# A minibinder against a bacterial PTS IIA subunit

The starting design was an 85-residue helical minibinder, modelled against a mostly helical surface of the lactose/cellobiose-specific IIA subunit of a bacterial phosphotransferase system (PTS). All structures and binding effects described here were computed, and none was measured.

Target sequence: MTYDELSEYAMQIIANSGMSRSSSMQAIQFAKKGNFEKVEECMKEADKYFLEAHEIQTDLIVKETSSEEKIILNLIMVHAQDHLTMALLTKDLAKEIIELHKK

Starting binder sequence: GARAFLRRLGSKEVVERMFEIILESLADLHREVTAAIRVLERGEGAEGMTEEERRAEIRALRTERRNIRRLTRKARRTLREVRAQ

The two are predicted to dock like this:
């Protein structure tokens, strides 16, 4: 896998992770305003984008494993893993914050 | 191209936002790599390195930064094309 090919996977992970994180943060803002219909809509979007980012990562792992070559990291892919983890954490914490606003 | 992205990723607005996120992330990484280069240039992270090893690491980081800049230009070009649709 070339540097540019790996970087394309990384950028797709970054983009989808960012969309997920933004949707989670938006859900928190709607919860503060008491608009729980919009909260549900935003959290569904956050789930959708997170799953897309995770699927891209899974496809990369499968592709590298199928070639019997070790995964070749570059700094952009390392950066992408940070975004993926932040998206998951933000989504999980948003659910807890939303529950606090329902009580 | 831009048309392929629009077809696969949804609306123009979604694709624009995705490329904005990519560009922000690449800018952050560029700053991080630049900071790492500066640390090595000052000698602060180089304990136990020869001068040759330190200079080699700086060259490698500068190569990575050049690649990041090139990919940033490509992403910026794609964003302009999406906005023009």
């Amino acid at each position: 896998m070339t540097y540019d090919e790996l970087s394309e996977y990384a950028m797709q992970i970054i983009a989808n992770s960012g969309m997920s994180r933004s949707s989670s943060m938006q859900a928190i803002q709607f919860a503060k305003k008491g608009n729980f219909e919009k909260v549900e809509e935003c959290m569904k979007e956050a789930d959708k984008y997170f799953l897309e980012a995770h699927e891209i990562q899974t496809d990369l792992i499968v592709k590298e494993t199928s070639s019997e070559e070790k995964i070749i990291l570059n700094l952009i892919m390392v950066h992408a893993q940070d975004h993926l983890t932040m998206a998951l954490l933000t989504k999980d914490l948003a659910k807890e914050i939303i529950e606090l606003h329902k009580k | 191209g831009a048309r392929a992205f629009l077809r696969r990723l949804g609306s123009k607005e979604v694709v624009e936002r995705m490329f904005e996120i990519i560009l922000e992330s690449l800018a952050d990484l560029h700053r991080e790599v630049t900071a790492a280069i500066r640390v090595l240039e000052r000698g602060e992270g180089a304990e136990g390195m020869t001068e040759e090893e330190r200079r080699a690491e700086i060259r490698a980081l500068r190569t990575e930064r050049r690649n990041i800049r090139r990919l940033t230009r490509k992403a910026r070009r794609t964003l302009r094309e999406v906005r023009a649709q």

The binder's second helix supplied most of the interface. Its R17, M18, I21 and I22 covered a patch around target M11, I14, A15 and M19. Further along, its S25 hydrogen-bonded to target H79 and H83, while its L26 and L29 lay against target I76. From the third helix, E64 hydrogen-bonded to target Y3, and R70 and K74 formed salt bridges with target D4 and E8, respectively.

Each candidate was made from the best design so far, called the reference, and compared with it. Edits were carried forward only when the candidate ranked better.

## Along the second helix

The first candidate carried R17A, which was predicted to be neutral. Alanine still rested against target M19, as arginine had, suggesting that this contact needed neither a long side chain nor a positive charge.

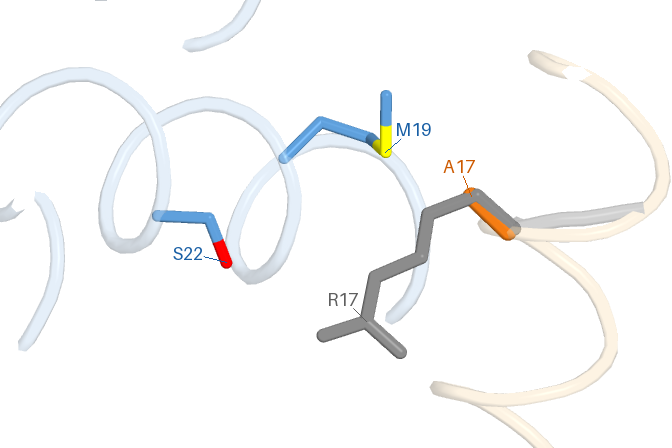
Binder edit R17A is shown near target M19 and S22, with the old side chain gray, the new one orange and target residues blue. In every panel, a dashed line is a polar contact in that particular model; the text goes by what most predictions agree on, which may be fewer bonds.

With D28E, predicted affinity stayed about level. Aspartate had only grazed target H79, whereas the longer glutamate settled against it. Elsewhere, binder K74 lost its salt bridge to target E8, so the changes may have offset each other.

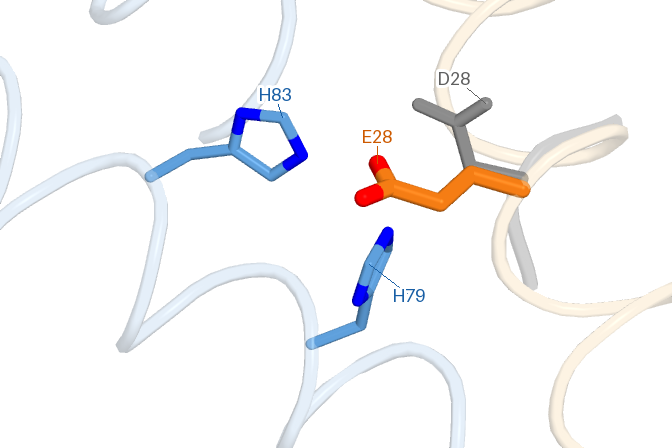
Binder edit D28E is shown with target H79 and H83.

## The target's acidic edge and histidines

R70G was predicted to be deleterious. Arginine had paired with target D4, and glycine made no lasting contact. Binder R8 gained a hydrogen bond to target Q12, and binder L71 reached target S7 and I76, but these apparently did not compensate. Glycine's tendency to loosen helices may have added to the cost.

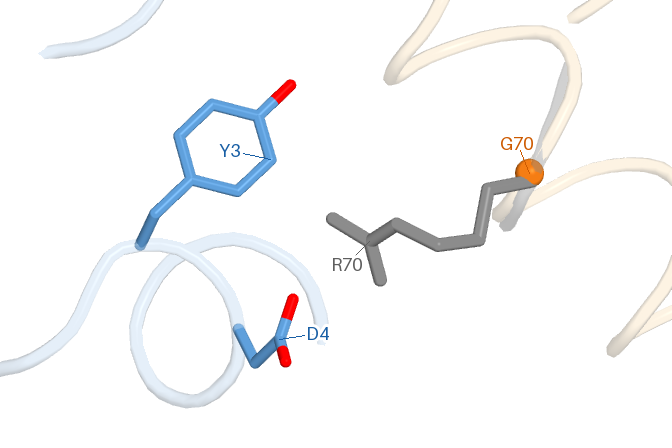
Binder edit R70G is shown with target Y3 and D4.

The candidate combining S25Q and R70Y ranked far worse. Glutamine kept side-chain hydrogen bonds to target H79 and H83, but the backbone hydrogen bond to H79 disappeared. Tyrosine replaced the salt bridge to target D4 with a hydrogen bond and packing. Binder L29, E64 and I68 also lost contacts, hinting that the added bulk shifted the helices, though neither edit could be blamed alone.

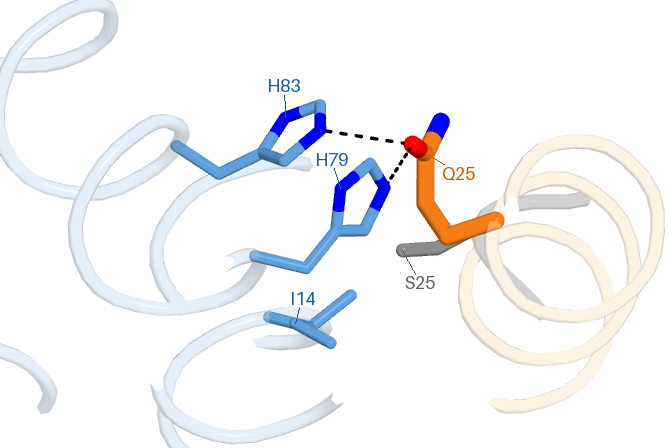
Binder edit S25Q is shown with target I14, H79 and H83.

## Around the target's methionines

Together, M18A and E32R were predicted to be harmless. Methionine had covered target A15, M19 and Y49, while alanine merely brushed A15 and M19. Binder position 32 stayed at the fringe of target H79 despite its reversed charge. New contacts, from binder F5 to target Q12 and binder R8 to target E52, may have balanced the lost packing.

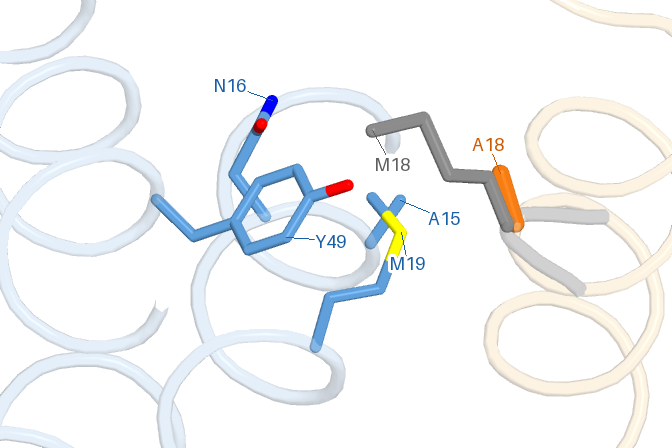
Binder edit M18A is shown with target A15, N16, M19 and Y49.

With N67Y and K74Y, predicted affinity fell sharply. Binder position 67 remained against target Y3, while position 74 traded its salt bridge to target E8 for contact with target M11. Binder E64 lost its hydrogen bond to target Y3, and binder I68 left target I76. The rings may have disturbed how the third helix sat.

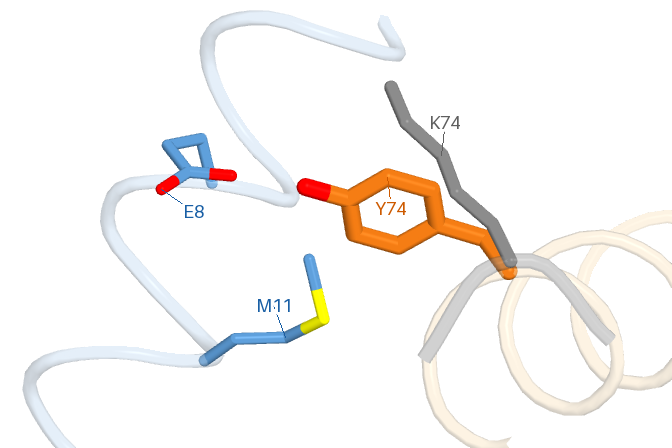
Binder edit K74Y is shown with target E8 and M11.

I21K paired with E64T had a strongly negative predicted effect. Lysine stayed over target G18 and hydrogen-bonded to target S22, but gave up isoleucine's nonpolar contacts with target I14 and M19. Threonine retained target L75 but, unlike glutamate, did not reach target Y3. Either loss could have mattered.

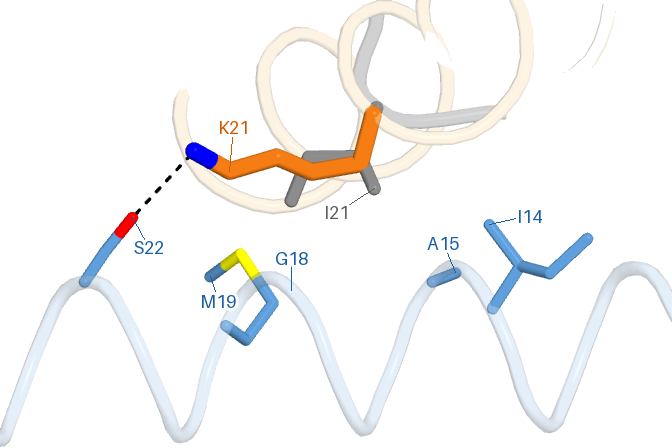
Binder edit I21K is shown with target I14, A15, G18, M19 and S22.

The next candidate carried R17I and E32V and ranked worse. Isoleucine preserved the contact with target M19, and valine lost only a glancing touch on target H79, so the contacts explained little. Both new residues are beta-branched and may have suited the helix less well than the alanine and arginine tried earlier.

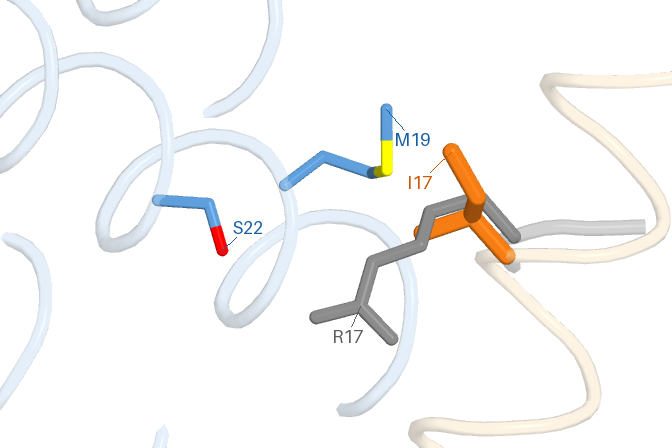
Binder edit R17I is shown with target M19 and S22.

## The flanking helices

L9Y together with A60Y was predicted to be beneficial. Neither original residue had made lasting contact with the target. On the first helix, Y9 now lay against target N16 and hydrogen-bonded to it, as a ring with a polar tip can, while binder Y60 just skimmed target L75. Binder F5 also met target Q12, and binder R8 paired with target E52. The contacts pointed toward the first helix, but the edits were not tested separately. Both entered the new reference.

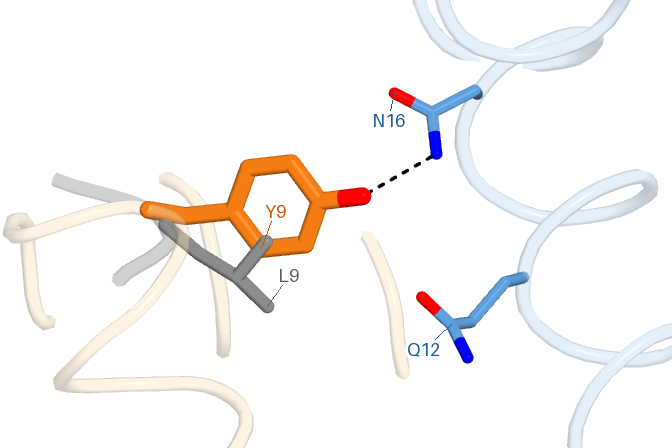
Binder edit L9Y is shown with target Q12 and N16.

K74R was predicted to be neutral. In this reference, the lysine only grazed target E8, and arginine formed a salt bridge with target D4 instead. That acid already had binder R70 as a partner, which may explain why the new pairing added little.

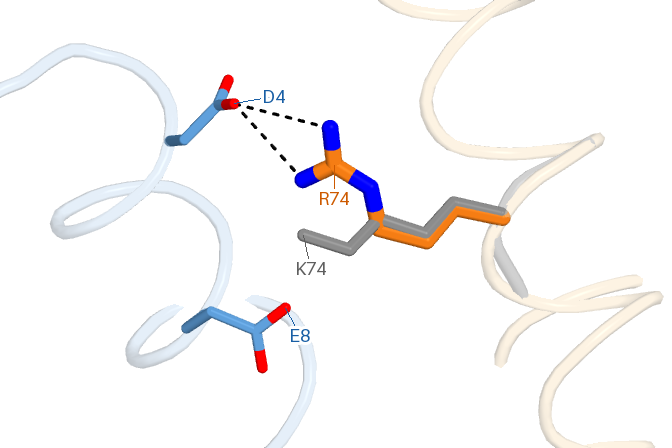
Binder edit K74R is shown with target D4 and E8.

## The nonpolar core and its rim

R17K combined with I22A was predicted to be very harmful. Lysine kept target M19 and added a hydrogen bond to target S22. Alanine kept target M11 but lost target A15, and binder L26 and L29 parted from target I76 and L75, respectively. Since binder position 17 had tolerated alanine, shrinking I22 seemed the likelier cause, although it was not isolated.

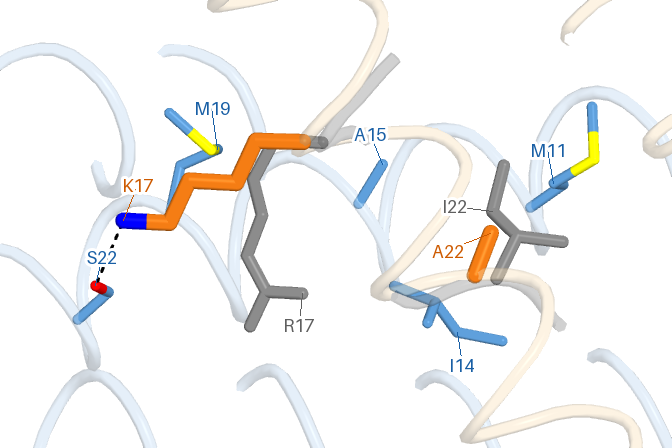
Binder edits I22A and R17K are shown with target M11, I14, A15, M19 and S22.

With L29F, predicted affinity fell. Phenylalanine touched target L75, I76 and H79, just as leucine had. However, binder S25 lost its packing against target H83, binder I68 left target I76, and binder E64 lost a hydrogen bond that the reference made to the backbone of target L75. The ring was plausibly too large to let its neighbours stay seated.

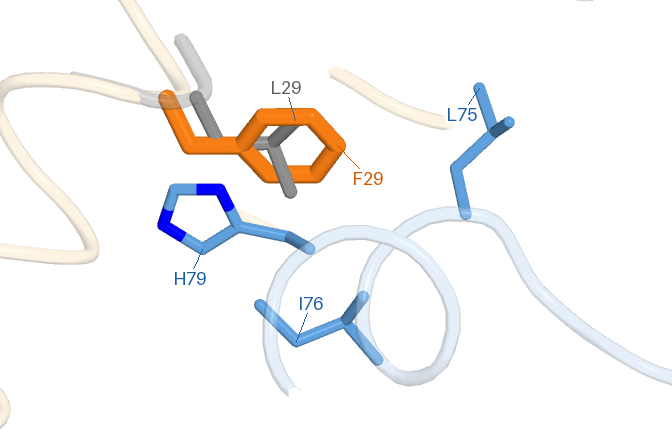
Binder edit L29F is shown with target L75, I76 and H79.

F5W was predicted to be helpful. Phenylalanine had rested on target Q12, and tryptophan extended that contact to target A15, while binder Y9 gained a hydrogen bond to target Q12. The broader ring probably covered this part of the target helix more fully. W5 joined Y9 and Y60 in the reference.

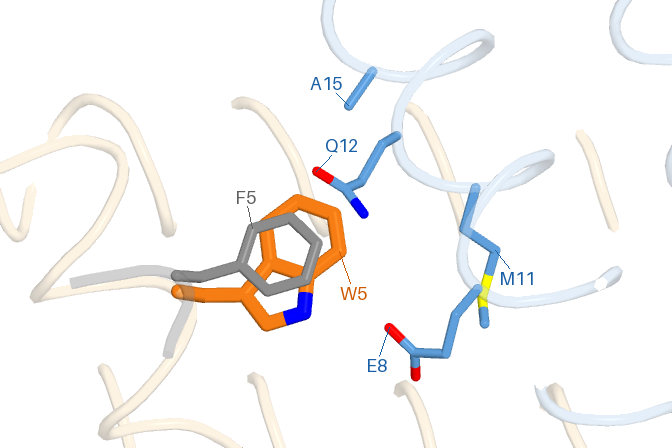
Binder edit F5W is shown with target E8, M11, Q12 and A15.

The predicted effect of L26R was negative. Leucine had sat against target I76, whereas arginine made only faint contact with target S7, M11 and I76. A flexible, charged side chain seemed poorly matched to this largely nonpolar spot.

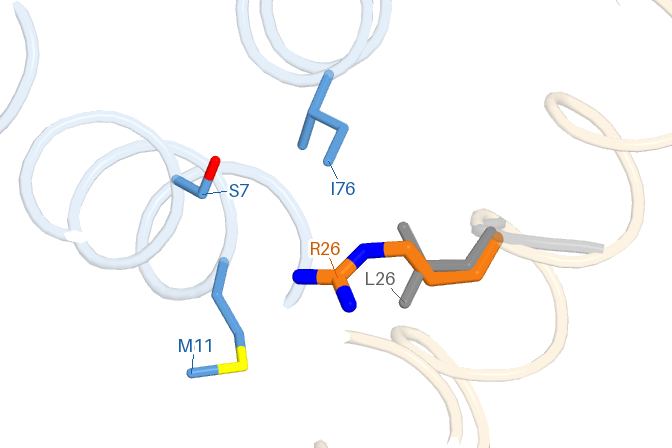
Binder edit L26R is shown with target S7, M11 and I76.

The candidate with R8N and I22S ranked far worse. Asparagine gave up arginine's hydrogen bond to target Q12 and salt bridge to target E52. Serine, like alanine before it, kept target M11 but lost target A15, and binder I21 and S25 came away from target I14. This again suggested a need for nonpolar bulk at binder position 22, though the loss of R8 could have contributed.

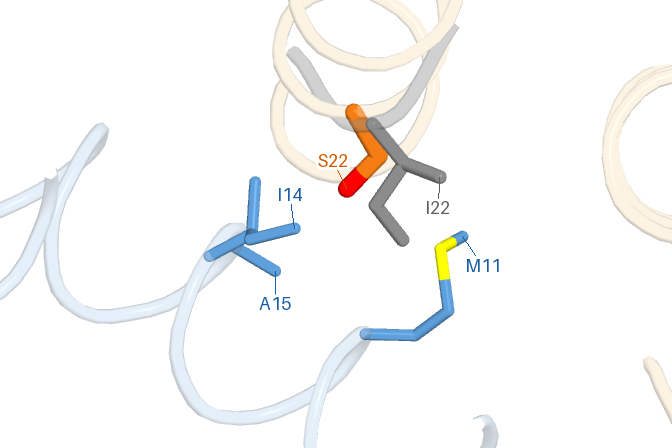
Binder edit I22S is shown with target M11, I14 and A15.

## The margins of the interface

W5Y with E64I was predicted to be strongly deleterious. Tyrosine kept target Q12 and hydrogen-bonded to target E8, but no longer covered target A15, and binder Y9 lost its bond to target Q12. Isoleucine still touched target L75 but could not make glutamate's hydrogen bonds to that residue's backbone or to target Y3. Both replacements of binder E64 had thus lost target Y3 and fared badly, each alongside another edit.

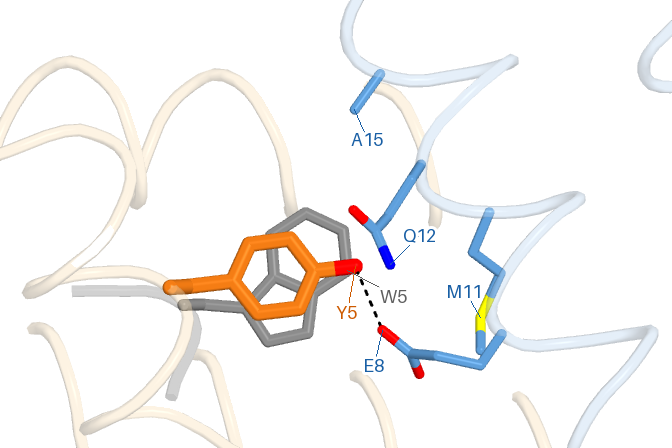
Binder edit W5Y is shown with target E8, M11, Q12 and A15.

With A36E, predicted affinity rose, and the edit was kept. Neither alanine nor glutamate made steady contact with the target from this position on the second helix. Elsewhere, binder W5 gained target M11 and binder L29 lost target L75. These shifts offered no clear explanation.

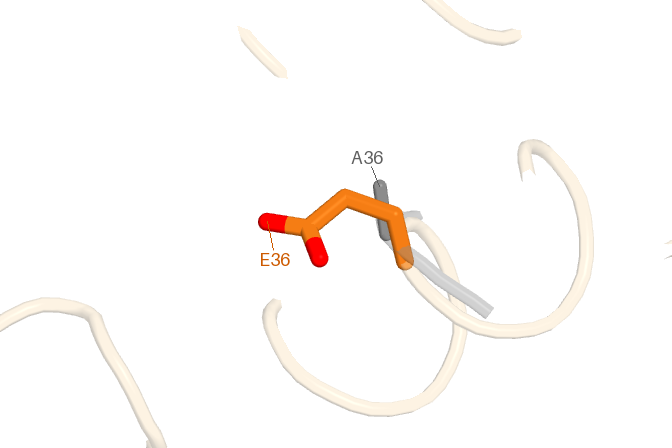
Binder edit A36E is shown, with no target residue close enough to be drawn.

## The whole interface

That candidate was the best overall. It carried F5W, L9Y, A36E and A60Y, ranked far better than the starting design, and had a confidently predicted interface.

Final binder sequence: GARAWLRRYGSKEVVERMFEIILESLADLHREVTAEIRVLERGEGAEGMTEEERRAEIRYLRTERRNIRRLTRKARRTLREVRAQ

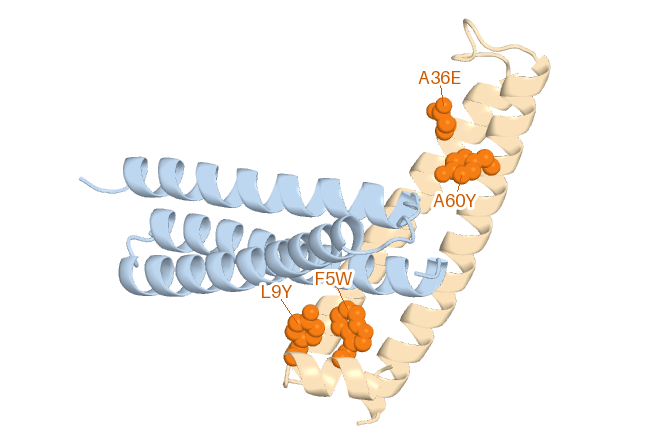
The final complex is shown with the target pale blue, the binder pale orange and the side chains that differ from the start as orange spheres.

The predictions favored an aliphatic core on the binder's second helix, with I21 and I22 over target M11, I14, A15 and M19, and binder L26 and L29 against target I76. Between them, the small, polar S25 suited target H79 and H83. On the first helix, they favored a broad ring at position 5 and, with less certainty, hydrogen-bonding R8 and Y9 facing target Q12 and N16. On the third, they favored E64 bonding to target Y3 and a positive R70 opposite target D4. Glutamate was preferred to alanine at binder position 36, for reasons that remained unclear.

Binder positions 17, 18, 28, 32 and 74 tolerated some substitutions. Single edits argued against an aromatic ring at 29, arginine at 26 and glycine at 70. Paired edits argued more tentatively against shrinking 22, charging 21, enlarging 25, replacing E64, or placing tyrosines at 67 and 74 or beta-branched residues at 17 and 32. Overall, the predictions favored a binder that kept its close-fitting core and polar anchors while covering more of the target around Q12, A15 and N16.